Reshaping a nanobody against an acidic, greasy Rieske surface

A binder for this site has two kinds of chemistry to satisfy at once. The target is a Rieske domain-containing protein from Planctomycetota, and Rieske domains are best known for holding an iron-sulfur cluster. The surface in play combines strands lined with small and greasy side chains, which favor flat, nonpolar contact, with nearby loops rich in acidic residues, which favor hydrogen bonds and positive charge. The binder is a nanobody, a single antibody domain that reaches its target mainly through three loops, CDR1, CDR2 and CDR3. Every structure and every change in binding described here is computed by a model; nothing has been measured in the laboratory.

Target sequence: MSEFQRVASVDDIAPGERIAAIVDDVPVLVLRVGDNYYCIEDVCTHDGQPLTDGPLEGNEITCPRHGARFDVTSGAALSMPAFEAVPTYEVKIEDGAVLVSVT

Starting nanobody sequence: QVQLQESGGGLVQAGGSLTLSCAVSGLTFSYYPMGWFRQAPGKEREFVAAIAPYGGFTYYTDSVKGRFTISRDNAKNTVFLQMNSLKPEDTAVYYCAAARIWSRSGPRREEDYDYWGQGTQVTVSS

In silico complex, binder last:
């Protein structure tokens, strides 16, 4: 069963930006690309540290420490040194609120 | 259940030092940014310092830069505030807090924090 939790208003996240959250003890990053919202686990699979401050260009976030790139829509690792995908989570928009489920 | 418990407050003379500690349980500590806020009598609670998940980046309000240092020990689930060169203006109840939602500019706003301790009194006499 999916339990959605509110993490932001849609306008709290500028296009091309993100907000970090902890949902049920899972660190996530909620990213806005255009008018679409995506959620990935806030972790670089190379070093286990957050992706929070990484540059976001189009659908790609770059780990700020070693430059690993990830596709935020699918979690796919796009470049070394990372080779494992980051987990992704469901996002839905209700009444101007951004909701996330980590189950 | 999440618990945050501050300790280390007390009475100190101006120019002195204190170290505040905050023990955290009920969450995976290293995932959470941790912060310190303070509330002086008759004033609104204000941001003092914060530290990023796992450690690394630290953030300070301007009036404490160079005098206060926030740190964390992820093995002991503890966040610290080292306060040096204390002034009477630093007199307040100090609160430890854990953020749940924040932006890249760091968790500086009270609304970024969902979990709070009960506070510890720091009194700086002249």
């Amino acid at each position: 069963m999916s339990e959605f939790q509110r993490v932001a208003s849609v306008d709290d996240i500028a296009p091309g930006e993100r907000i970090a959250a902890i949902v049920d003890d899972v660190p996530v990053l909620v990213l806005r690309v255009g008018d679409n919202y995506y959620c990935i686990e806030d972790v670089c699979t190379h070093d286990g540290q957050p992706l929070t401050d990484g540059p976001l260009e189009g659908n790609e976030i770059t780990c700020p420490r070693h430059g690993a790139r990830f596709d935020v829509t699918s979690g796919a690792a796009l470049s070394m040194p990372a080779f494992e995908a980051v987990p992704t989570y469901e996002v839905k928009i209700e009444d101007g609120a951004v909701l996330v489920s980590v189950t | 259940q999440v618990q945050l418990q501050e300790s280390g407050g007390g009475l100190v003379q101006a120019g002195g030092s204190l170290t505040l500690s905050c023990a955290v349980s009920g969450l995976t500590f290293s995932y959470y940014p941790m912060g310190w806020f303070r509330q002086a009598p008759g004033k609104e609670r204000e941001f003092v310092a914060a530290i990023a998940p796992y450690g690394g980046f630290t953030y300070y309000t301007d009036s404490v830069k160079g005098r206060f240092t926030i740190s964390r020990d992820n093995a002991k689930n503890t966040v610290f505030l080292q306060m040096n060169s204390l002034k009477p203006e630093d007199t307040a109840v100090y609160y430890c807090a854990a953020a749940r939602i924040w932006s890249r500019s760091g968790p500086r706003r009270e609304e970024d924090y969902d979990y709070w301790g009960q506070g510890t009194q720091v009194t700086v006499s002249s």

Residues are counted sequentially along each chain, not by an antibody numbering scheme. In the starting model, the nanobody's CDR1 reaches the target's Asp25, Pro27 and Ile22. Tyr54 in CDR2 rests on the target's Gln49 and Pro50. In CDR3, Arg100 and Trp102 form backbone-to-backbone hydrogen bonds with the target's Ile22 and Ala20, Ile101 lies against Val7 and Ile19, and Arg104 reaches Glu17. Each variant below is compared with the template, the best design so far.

The first variant puts proline in place of Arg104 and arginine in place of Ser105, both in CDR3. Arg104 forms a salt bridge with the target's Glu17, though it also sits near the like-charged Arg18; Ser105 has no steady contact. Computed binding goes down sharply, and the model no longer settles on a placement for either new residue. A likely factor is that proline has no charge to offer Glu17. The template stays as it is.

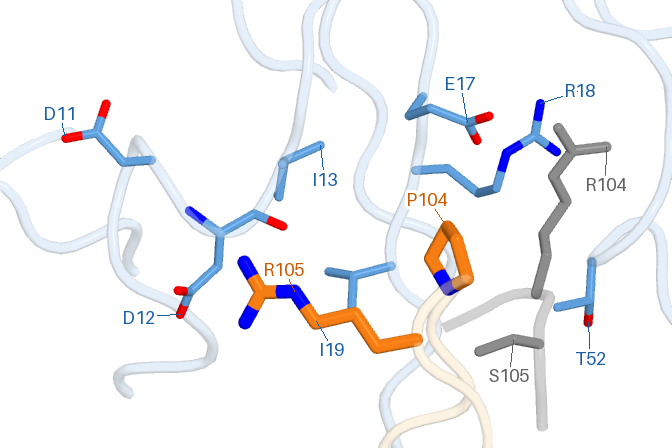
Proline in place of Arg104 and arginine in place of Ser105, with old side chains in gray, new ones in orange and target residues, including Glu17 and Arg18, in blue. These views use one predicted model apiece and draw its polar contacts as dashes; some don't hold up in repeat predictions, and the text doesn't count them.

The next variant changes CDR2, with glutamine in place of Pro53 and glycine in place of Tyr54. Pro53 only grazes the target's Pro50, while Tyr54 lies across Gln49 and Pro50. Computed binding goes up, and both swaps are carried forward. The nanobody shifts: Gln53 now rests on the target's Pro50 and Thr52, Ser30 meets Pro50, and the backbone of Gly56 hydrogen-bonds to Asp53. Hydrogen bonds from Thr28 and Tyr32 to Asp25 are lost, and Arg104 now only skims the acidic residues near it. Perhaps removing the bulky tyrosine lets the loop settle differently, but the two swaps cannot be separated.

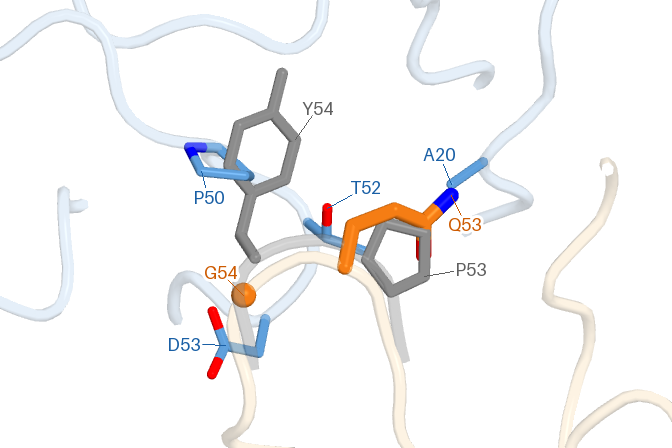
Glutamine in place of Pro53 and glycine in place of Tyr54, near the target's Pro50, Thr52 and Asp53.

On this new template, lysine goes in place of Gln53 and alanine in place of Gly56, again in CDR2. Gln53 touches the target's Pro50 and Thr52, and Gly56 supplies the backbone hydrogen bond to Asp53. Computed binding goes down a long way, so neither swap is kept. Lys53 does gain a salt bridge with the target's Asp42, but Ala56 has no steady contact and Phe57 loses its hold on Asp53. The new charge pair probably doesn't make up for what is lost around Asp53.

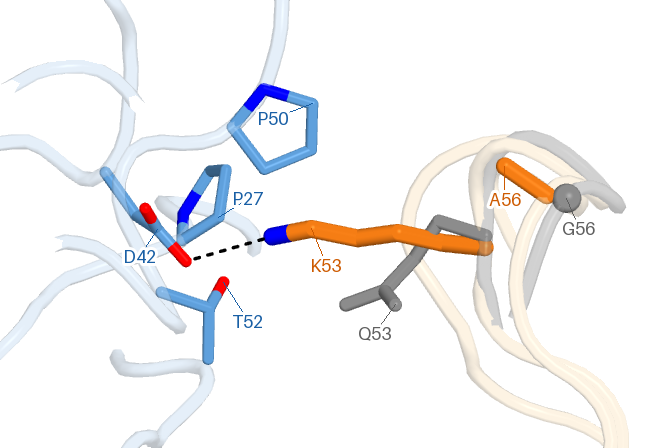
Lysine in place of Gln53 and alanine in place of Gly56, with the target's Asp42, Pro50 and Thr52.

A triple variant follows: leucine in place of Tyr31 in CDR1, lysine in place of Gly54 in CDR2, and threonine in place of Arg104 in CDR3. Tyr31 rests on the target's Ile22 and Pro27, while Gly54 and Arg104 make only light contact. Computed binding drops steeply, with no reliable placement for the new residues, and the template stands. Threonine's lack of positive charge beside the target's acidic Asp11, Asp12 and Glu17 may contribute, though three swaps share the loss.

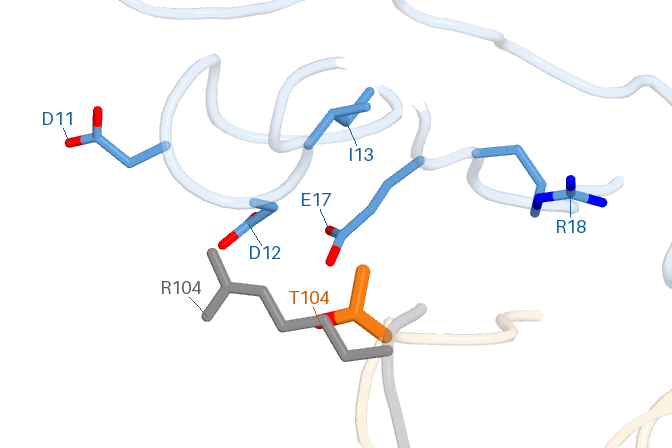
Threonine in place of Arg104, beside the target's Asp11, Asp12 and Glu17.

Now phenylalanine replaces Tyr31, and histidine replaces Gly54. The first swap removes only a hydroxyl from a ring that sits on the target's Ile22 and Pro27; the second adds a side chain where there was none. Computed binding falls far below the template, which is retained. Phe31 moves to Asp25 and Pro27, and His54 lies on Pro50, but Gly56 loses its backbone hydrogen bond to Asp53 and Ser30 loses Pro50. The added bulk at position 54 may disturb the loop, though the swap at 31 could share the blame.

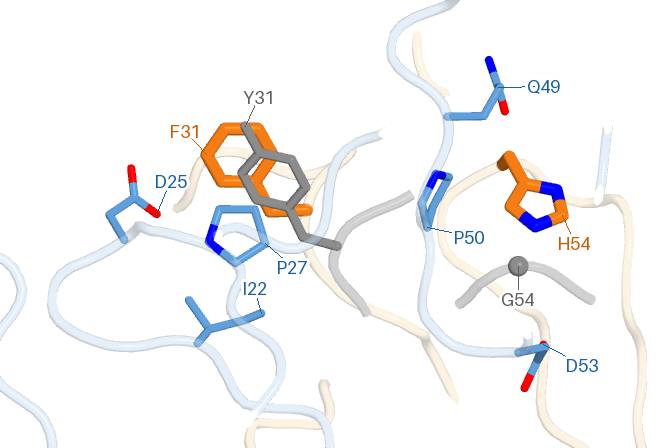
Phenylalanine in place of Tyr31 and histidine in place of Gly54, near the target's Asp25, Pro27 and Pro50.

Another triple variant has leucine in place of Tyr31, tyrosine in place of Phe57 in CDR2, and leucine in place of Ile101 in CDR3. In the template, Phe57 touches the target's Arg18 and Asp53, and Ile101 lightly brushes Val7, Ile19, Ala20 and Ala21. Computed binding again goes down sharply, and the template is unchanged. The model gives no dependable position for any of the three, so the contacts can't say which swap matters most.

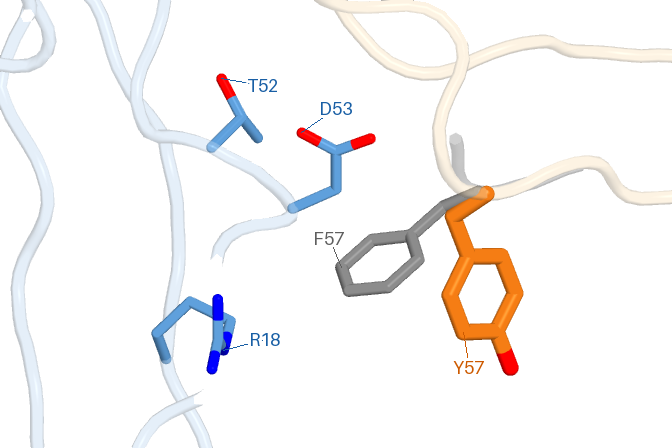
Tyrosine in place of Phe57, with the target's Arg18, Thr52 and Asp53.

The next three swaps are spread across all three loops: isoleucine in place of Tyr32, tyrosine in place of Gln53, and tyrosine in place of Arg104. Tyr32 rests on the target's Ile22, Gln53 on Pro50 and Thr52, and Arg104 lies close to acidic residues. This variant also loses heavily in computed binding and isn't adopted. None of the new side chains is placed with confidence. Losing the positive charge at 104 is one plausible contributor among three.

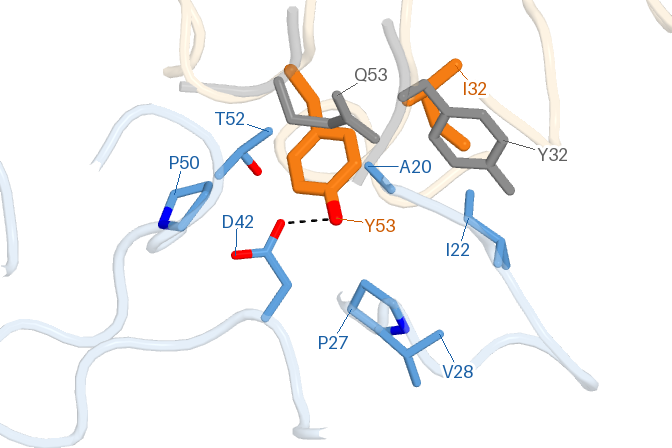
Isoleucine in place of Tyr32 and tyrosine in place of Gln53, near the target's Ile22, Pro50 and Thr52.

A different trio places serine in place of Ala52, asparagine in place of Phe57, and lysine in place of Arg104. Ala52 only skims the target's Thr52, Phe57 lies on Arg18 and Asp53, and Arg104 has loose contact with Asp11, Asp12 and Glu17. Computed binding goes up, and all three swaps join the template. Ser52 and Asn57 both hydrogen-bond to the target's Asp53, and Lys104 settles on Glu17, while Tyr31 gives up Ile22 and keeps Pro27. Polar groups beside one acid and a positive charge beside another probably suit this surface, though the gain belongs to the trio.

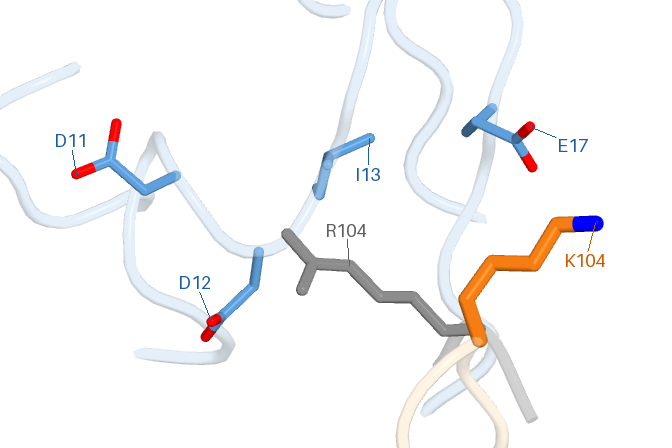
Lysine in place of Arg104, facing the target's Asp11, Asp12 and Glu17.

Against the updated template, phenylalanine replaces Tyr31 and aspartate replaces Trp102. Tyr31 lies on the target's Pro27, and Trp102, in CDR3, shares a backbone-to-backbone hydrogen bond with Ala20. The result is a large drop in computed binding, and the template holds. Neither new residue finds a trustworthy position. A small, charged aspartate is a poor replacement for a large aromatic ring beside a nonpolar strand, which may explain part of the loss.

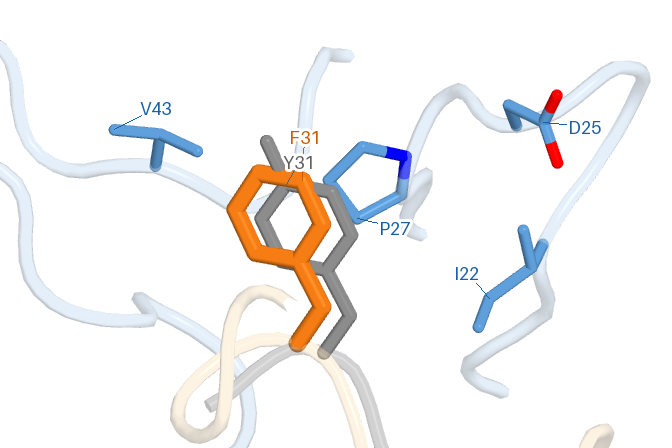
Phenylalanine in place of Tyr31, with the target's Ile22, Asp25 and Pro27.

The following variant combines arginine in place of Ser30, phenylalanine in place of Tyr32, and phenylalanine in place of Asn57. Ser30 touches the target's Pro50, Tyr32 covers Ile22, and Asn57 hydrogen-bonds to Asp53. Computed binding goes down, though less dramatically than in many variants above, and the template is kept. Arg30 gains a side-chain hydrogen bond to the backbone of Gly48, and Phe32 stays on Ile22. Phe57 still touches Asp53 but cannot hydrogen-bond through its side chain, a likely cost.

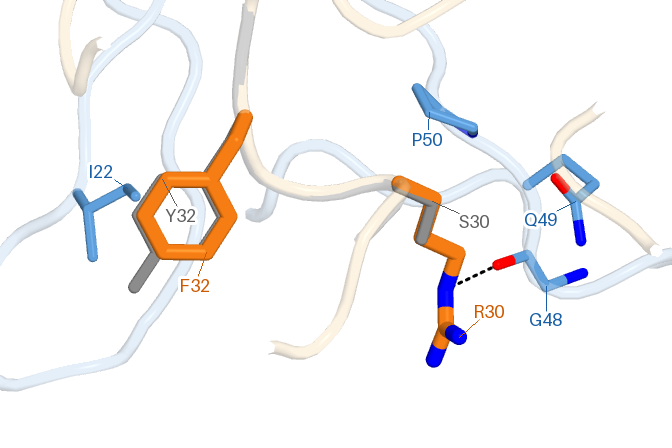
Arginine in place of Ser30 and phenylalanine in place of Tyr32, with the target's Ile22, Gly48 and Pro50.

Next come aspartate in place of Tyr31, alanine in place of Gly56, and aspartate in place of Asn57. The old residues touch the target's Pro27, hydrogen-bond to Asp53 through the backbone, and hydrogen-bond to Asp53, respectively. Computed binding collapses relative to the template, which carries on unaltered. The model finds no firm placement for the new residues. Adding negative charge near the target's Asp25 and Asp53 probably invites repulsion.

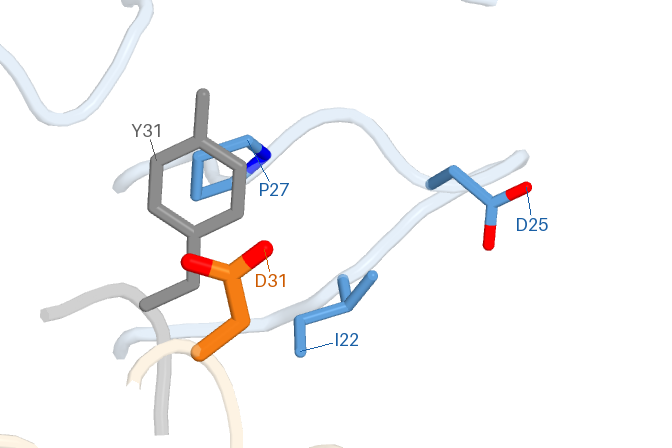
Aspartate in place of Tyr31, near the target's Ile22, Asp25 and Pro27.

Threonine then replaces Tyr32, and arginine replaces Ile101. Tyr32 rests on the target's Ile22, while Ile101 makes slight contact with the small and greasy residues of the strands. Computed binding goes down by a wide margin, leaving the template in place. Arg101 gains a side-chain hydrogen bond to the backbone of Val7 and touches Ala21, but Thr32 has no steady contact and Ser30 loses Pro50. Losing the ring over Ile22 may outweigh the new bond.

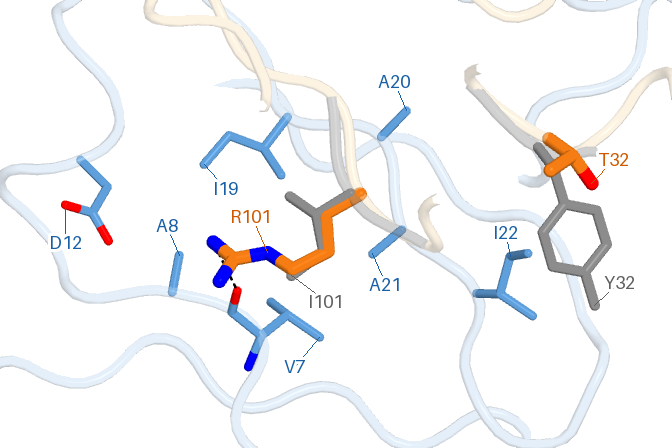
Arginine in place of Ile101 and threonine in place of Tyr32, near the target's Val7, Ala21 and Ile22.

Three aromatic or greasy swaps come together next: leucine in place of Tyr31, tyrosine in place of Gly54, and phenylalanine in place of Trp102. They alter a contact with the target's Pro27, a light touch on the Pro50 loop, and the residue paired with Ala20. Computed binding is far lower, and nothing is carried forward. Leu31 keeps Pro27, Tyr54 reaches Pro50, and Phe102 keeps its backbone pairing. Even so, the pose shifts, and Ser52 loses Asp53 while Ser30 and Gln53 lose Pro50. Bulk at 54 may again be unwelcome, but the trio hides its share.

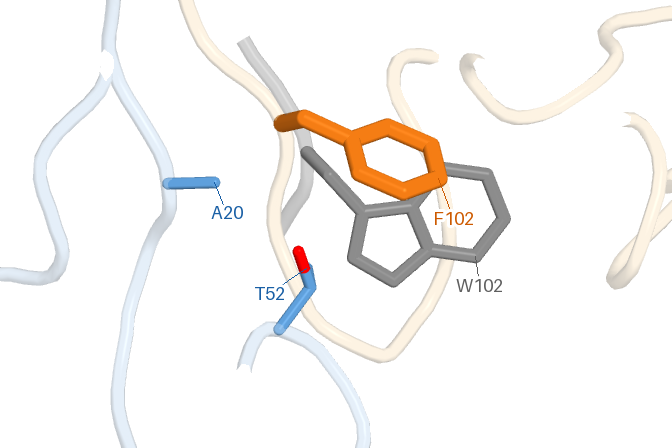
Phenylalanine in place of Trp102, with the target's Ala20 and Thr52.

A pair follows, with tyrosine in place of Asn57 and phenylalanine in place of Trp102. Asn57 hydrogen-bonds to the target's Asp53, and Trp102 pairs with Ala20 through the backbone. Computed binding goes down strongly, and the template remains. Phe102 preserves the backbone pairing, and Tyr57 touches Asp53 without the former hydrogen bond, while Gly55 gains one through its backbone. Arg100 also loses its side-chain contact with Ile22. The lost polar contact at 57 may matter, but these changes don't fully explain so large a fall.

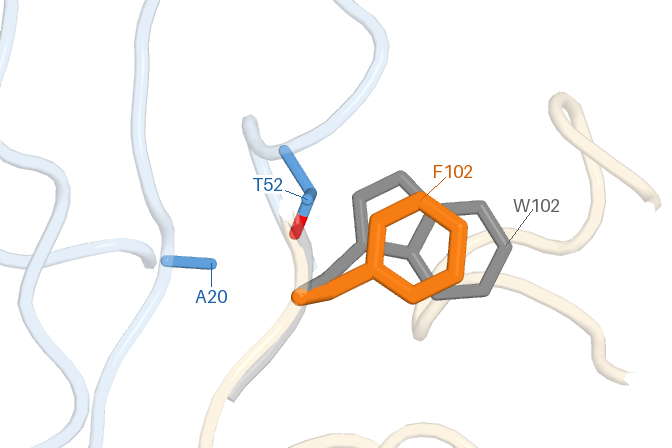
Phenylalanine in place of Trp102, beside the target's Ala20 and Thr52, in the variant that also changes Asn57.

Glycine now replaces Tyr32, and tyrosine replaces Ile101. The first swap strips away the ring on the target's Ile22; the second enlarges a side chain that lightly meets Val7, Ile19, Ala20 and Ala21. Computed binding suffers another large loss, so the template is not altered. Neither position is modelled with confidence. Glycine has no side chain with which to cover Ile22, a probable part of the problem.

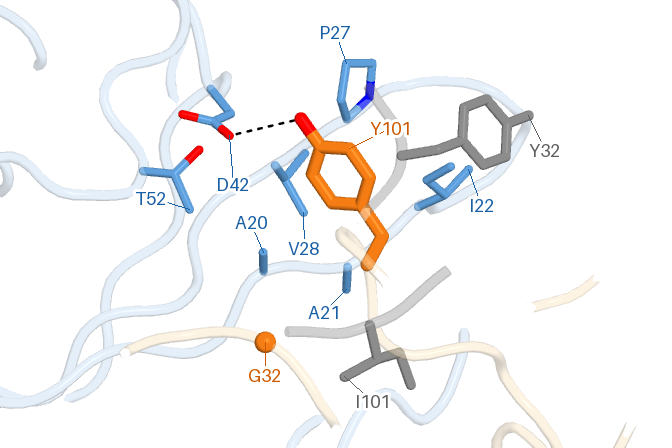
Tyrosine in place of Ile101 and glycine in place of Tyr32, with the target's Ala20, Ala21 and Ile22.

Asparagine in place of Ser30 and phenylalanine in place of Gly56 make up the next variant. Ser30 sits on the target's Pro50, and Gly56 hydrogen-bonds to Asp53 through its backbone. Computed binding holds level, and the template is left as it was. Asn30 keeps Pro50 and adds a side-chain hydrogen bond to the backbone of Gly48. Phe56 retains the backbone bond to Asp53 and also meets Pro64 and Arg65. The extra contacts bring no predicted benefit, and the model doesn't show why.

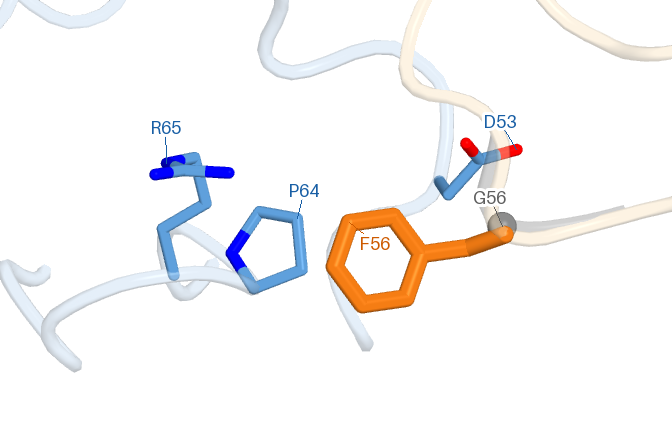
Phenylalanine in place of Gly56, with the target's Asp53, Pro64 and Arg65.

Leucine in place of Tyr31 and phenylalanine in place of Trp102 return as a pair, this time with Gly54 untouched. The old residues contact the target's Pro27 and pair with Ala20. Computed binding goes down sharply once more, and neither swap is retained. The model can't place the new residues dependably. Leucine lacks the aromatic ring and phenylalanine's ring is smaller than tryptophan's, so lost aromatic surface is a reasonable suspect. A bulky residue at 54 is evidently not needed for this pair to fail.

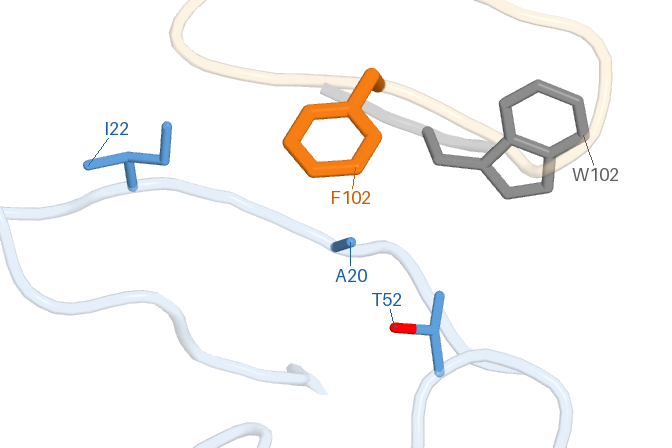
Phenylalanine in place of Trp102, with the target's Ala20, Ile22 and Thr52, in the variant that also changes Tyr31.

Two gentle-looking swaps come next, asparagine in place of Ser52 and valine in place of Ile101. Ser52 hydrogen-bonds to the target's Asp53, and Ile101 lightly meets the strand residues. Computed binding goes down heavily, and the template persists. Asn52 keeps a hydrogen bond to Asp53, and Val101 touches the same residues as before, but Asn57 loses its own bond to Asp53. The longer side chain at 52 may crowd its neighbor, yet the contacts don't account for the size of the drop.

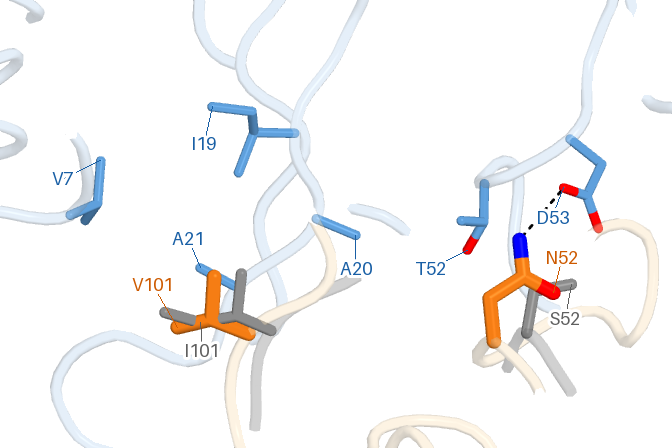
Valine in place of Ile101 and asparagine in place of Ser52, with the target's Val7, Ile19 and Asp53.

The last variant sets tyrosine in place of Asn57, glutamate in place of Lys104, and serine in place of Arg109. Asn57 bonds to the target's Asp53, Lys104 rests on Glu17, and Arg109 has no steady contact. Computed binding goes down plainly, but not drastically, and the template stands. Tyr57 touches Asp53 without the hydrogen bond, Gly55 contributes a backbone one, and Ser109 remains idle. Glu104 now faces Glu17 with the same charge, so repulsion is a likely contributor.

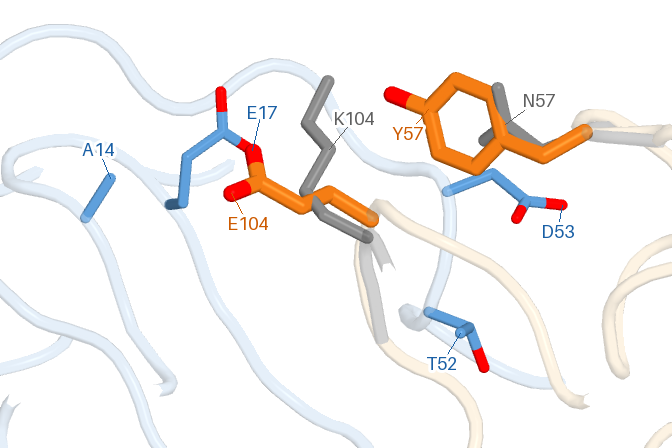
Glutamate in place of Lys104 and tyrosine in place of Asn57, with the target's Glu17, Thr52 and Asp53.

The best design overall is therefore the template that has stood since serine, asparagine and lysine entered at positions 52, 57 and 104, together with the earlier glutamine at 53 and glycine at 54. Its computed binding is far better than that of the starting nanobody.

Best design sequence: QVQLQESGGGLVQAGGSLTLSCAVSGLTFSYYPMGWFRQAPGKEREFVAAISQGGGNTYYTDSVKGRFTISRDNAKNTVFLQMNSLKPEDTAVYYCAAARIWSKSGPRREEDYDYWGQGTQVTVSS

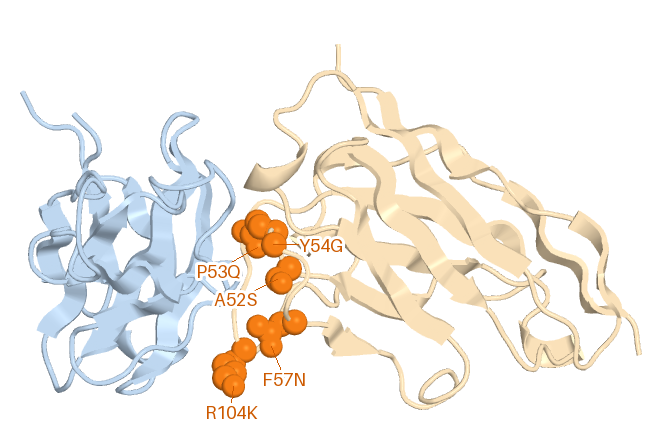
The whole modelled complex, with the target in pale blue, the nanobody in pale orange and the side chains that differ from the start as orange spheres.

What the predictions favor at this target is a division of labor. Around the target's Asp53, they favor small polar side chains on CDR2: serine at 52 and asparagine at 57, with the backbone of residue 56 adding a hydrogen bond. Phenylalanine, tyrosine and aspartate at 57 all appear in weaker designs. At 56, alanine appears only in losing combinations, whereas phenylalanine, which keeps the backbone bond, is tolerated alongside asparagine at 30. Near Pro50 and Thr52, glutamine at 53 and a bare glycine at 54 do best; lysine, histidine and tyrosine at 54 all accompany large losses.

Against the strands, the model favors keeping Tyr31 on Pro27, Tyr32 on Ile22, and Trp102 beside Ala20. Ile101 also looks worth keeping, although its contacts are slight and don't explain why its replacements fare badly. Facing Glu17, position 104 calls for positive charge, with lysine in the best design; proline, threonine, tyrosine and glutamate there all come with losses.

The things to avoid are added negative charge near the target's acids, bulk at 54, and trimming the aromatic residues of CDR1 and CDR3. Because every variant changes at least two residues, these are patterns across combinations, not proven effects of single swaps, and whether any of these designs truly binds remains unknown.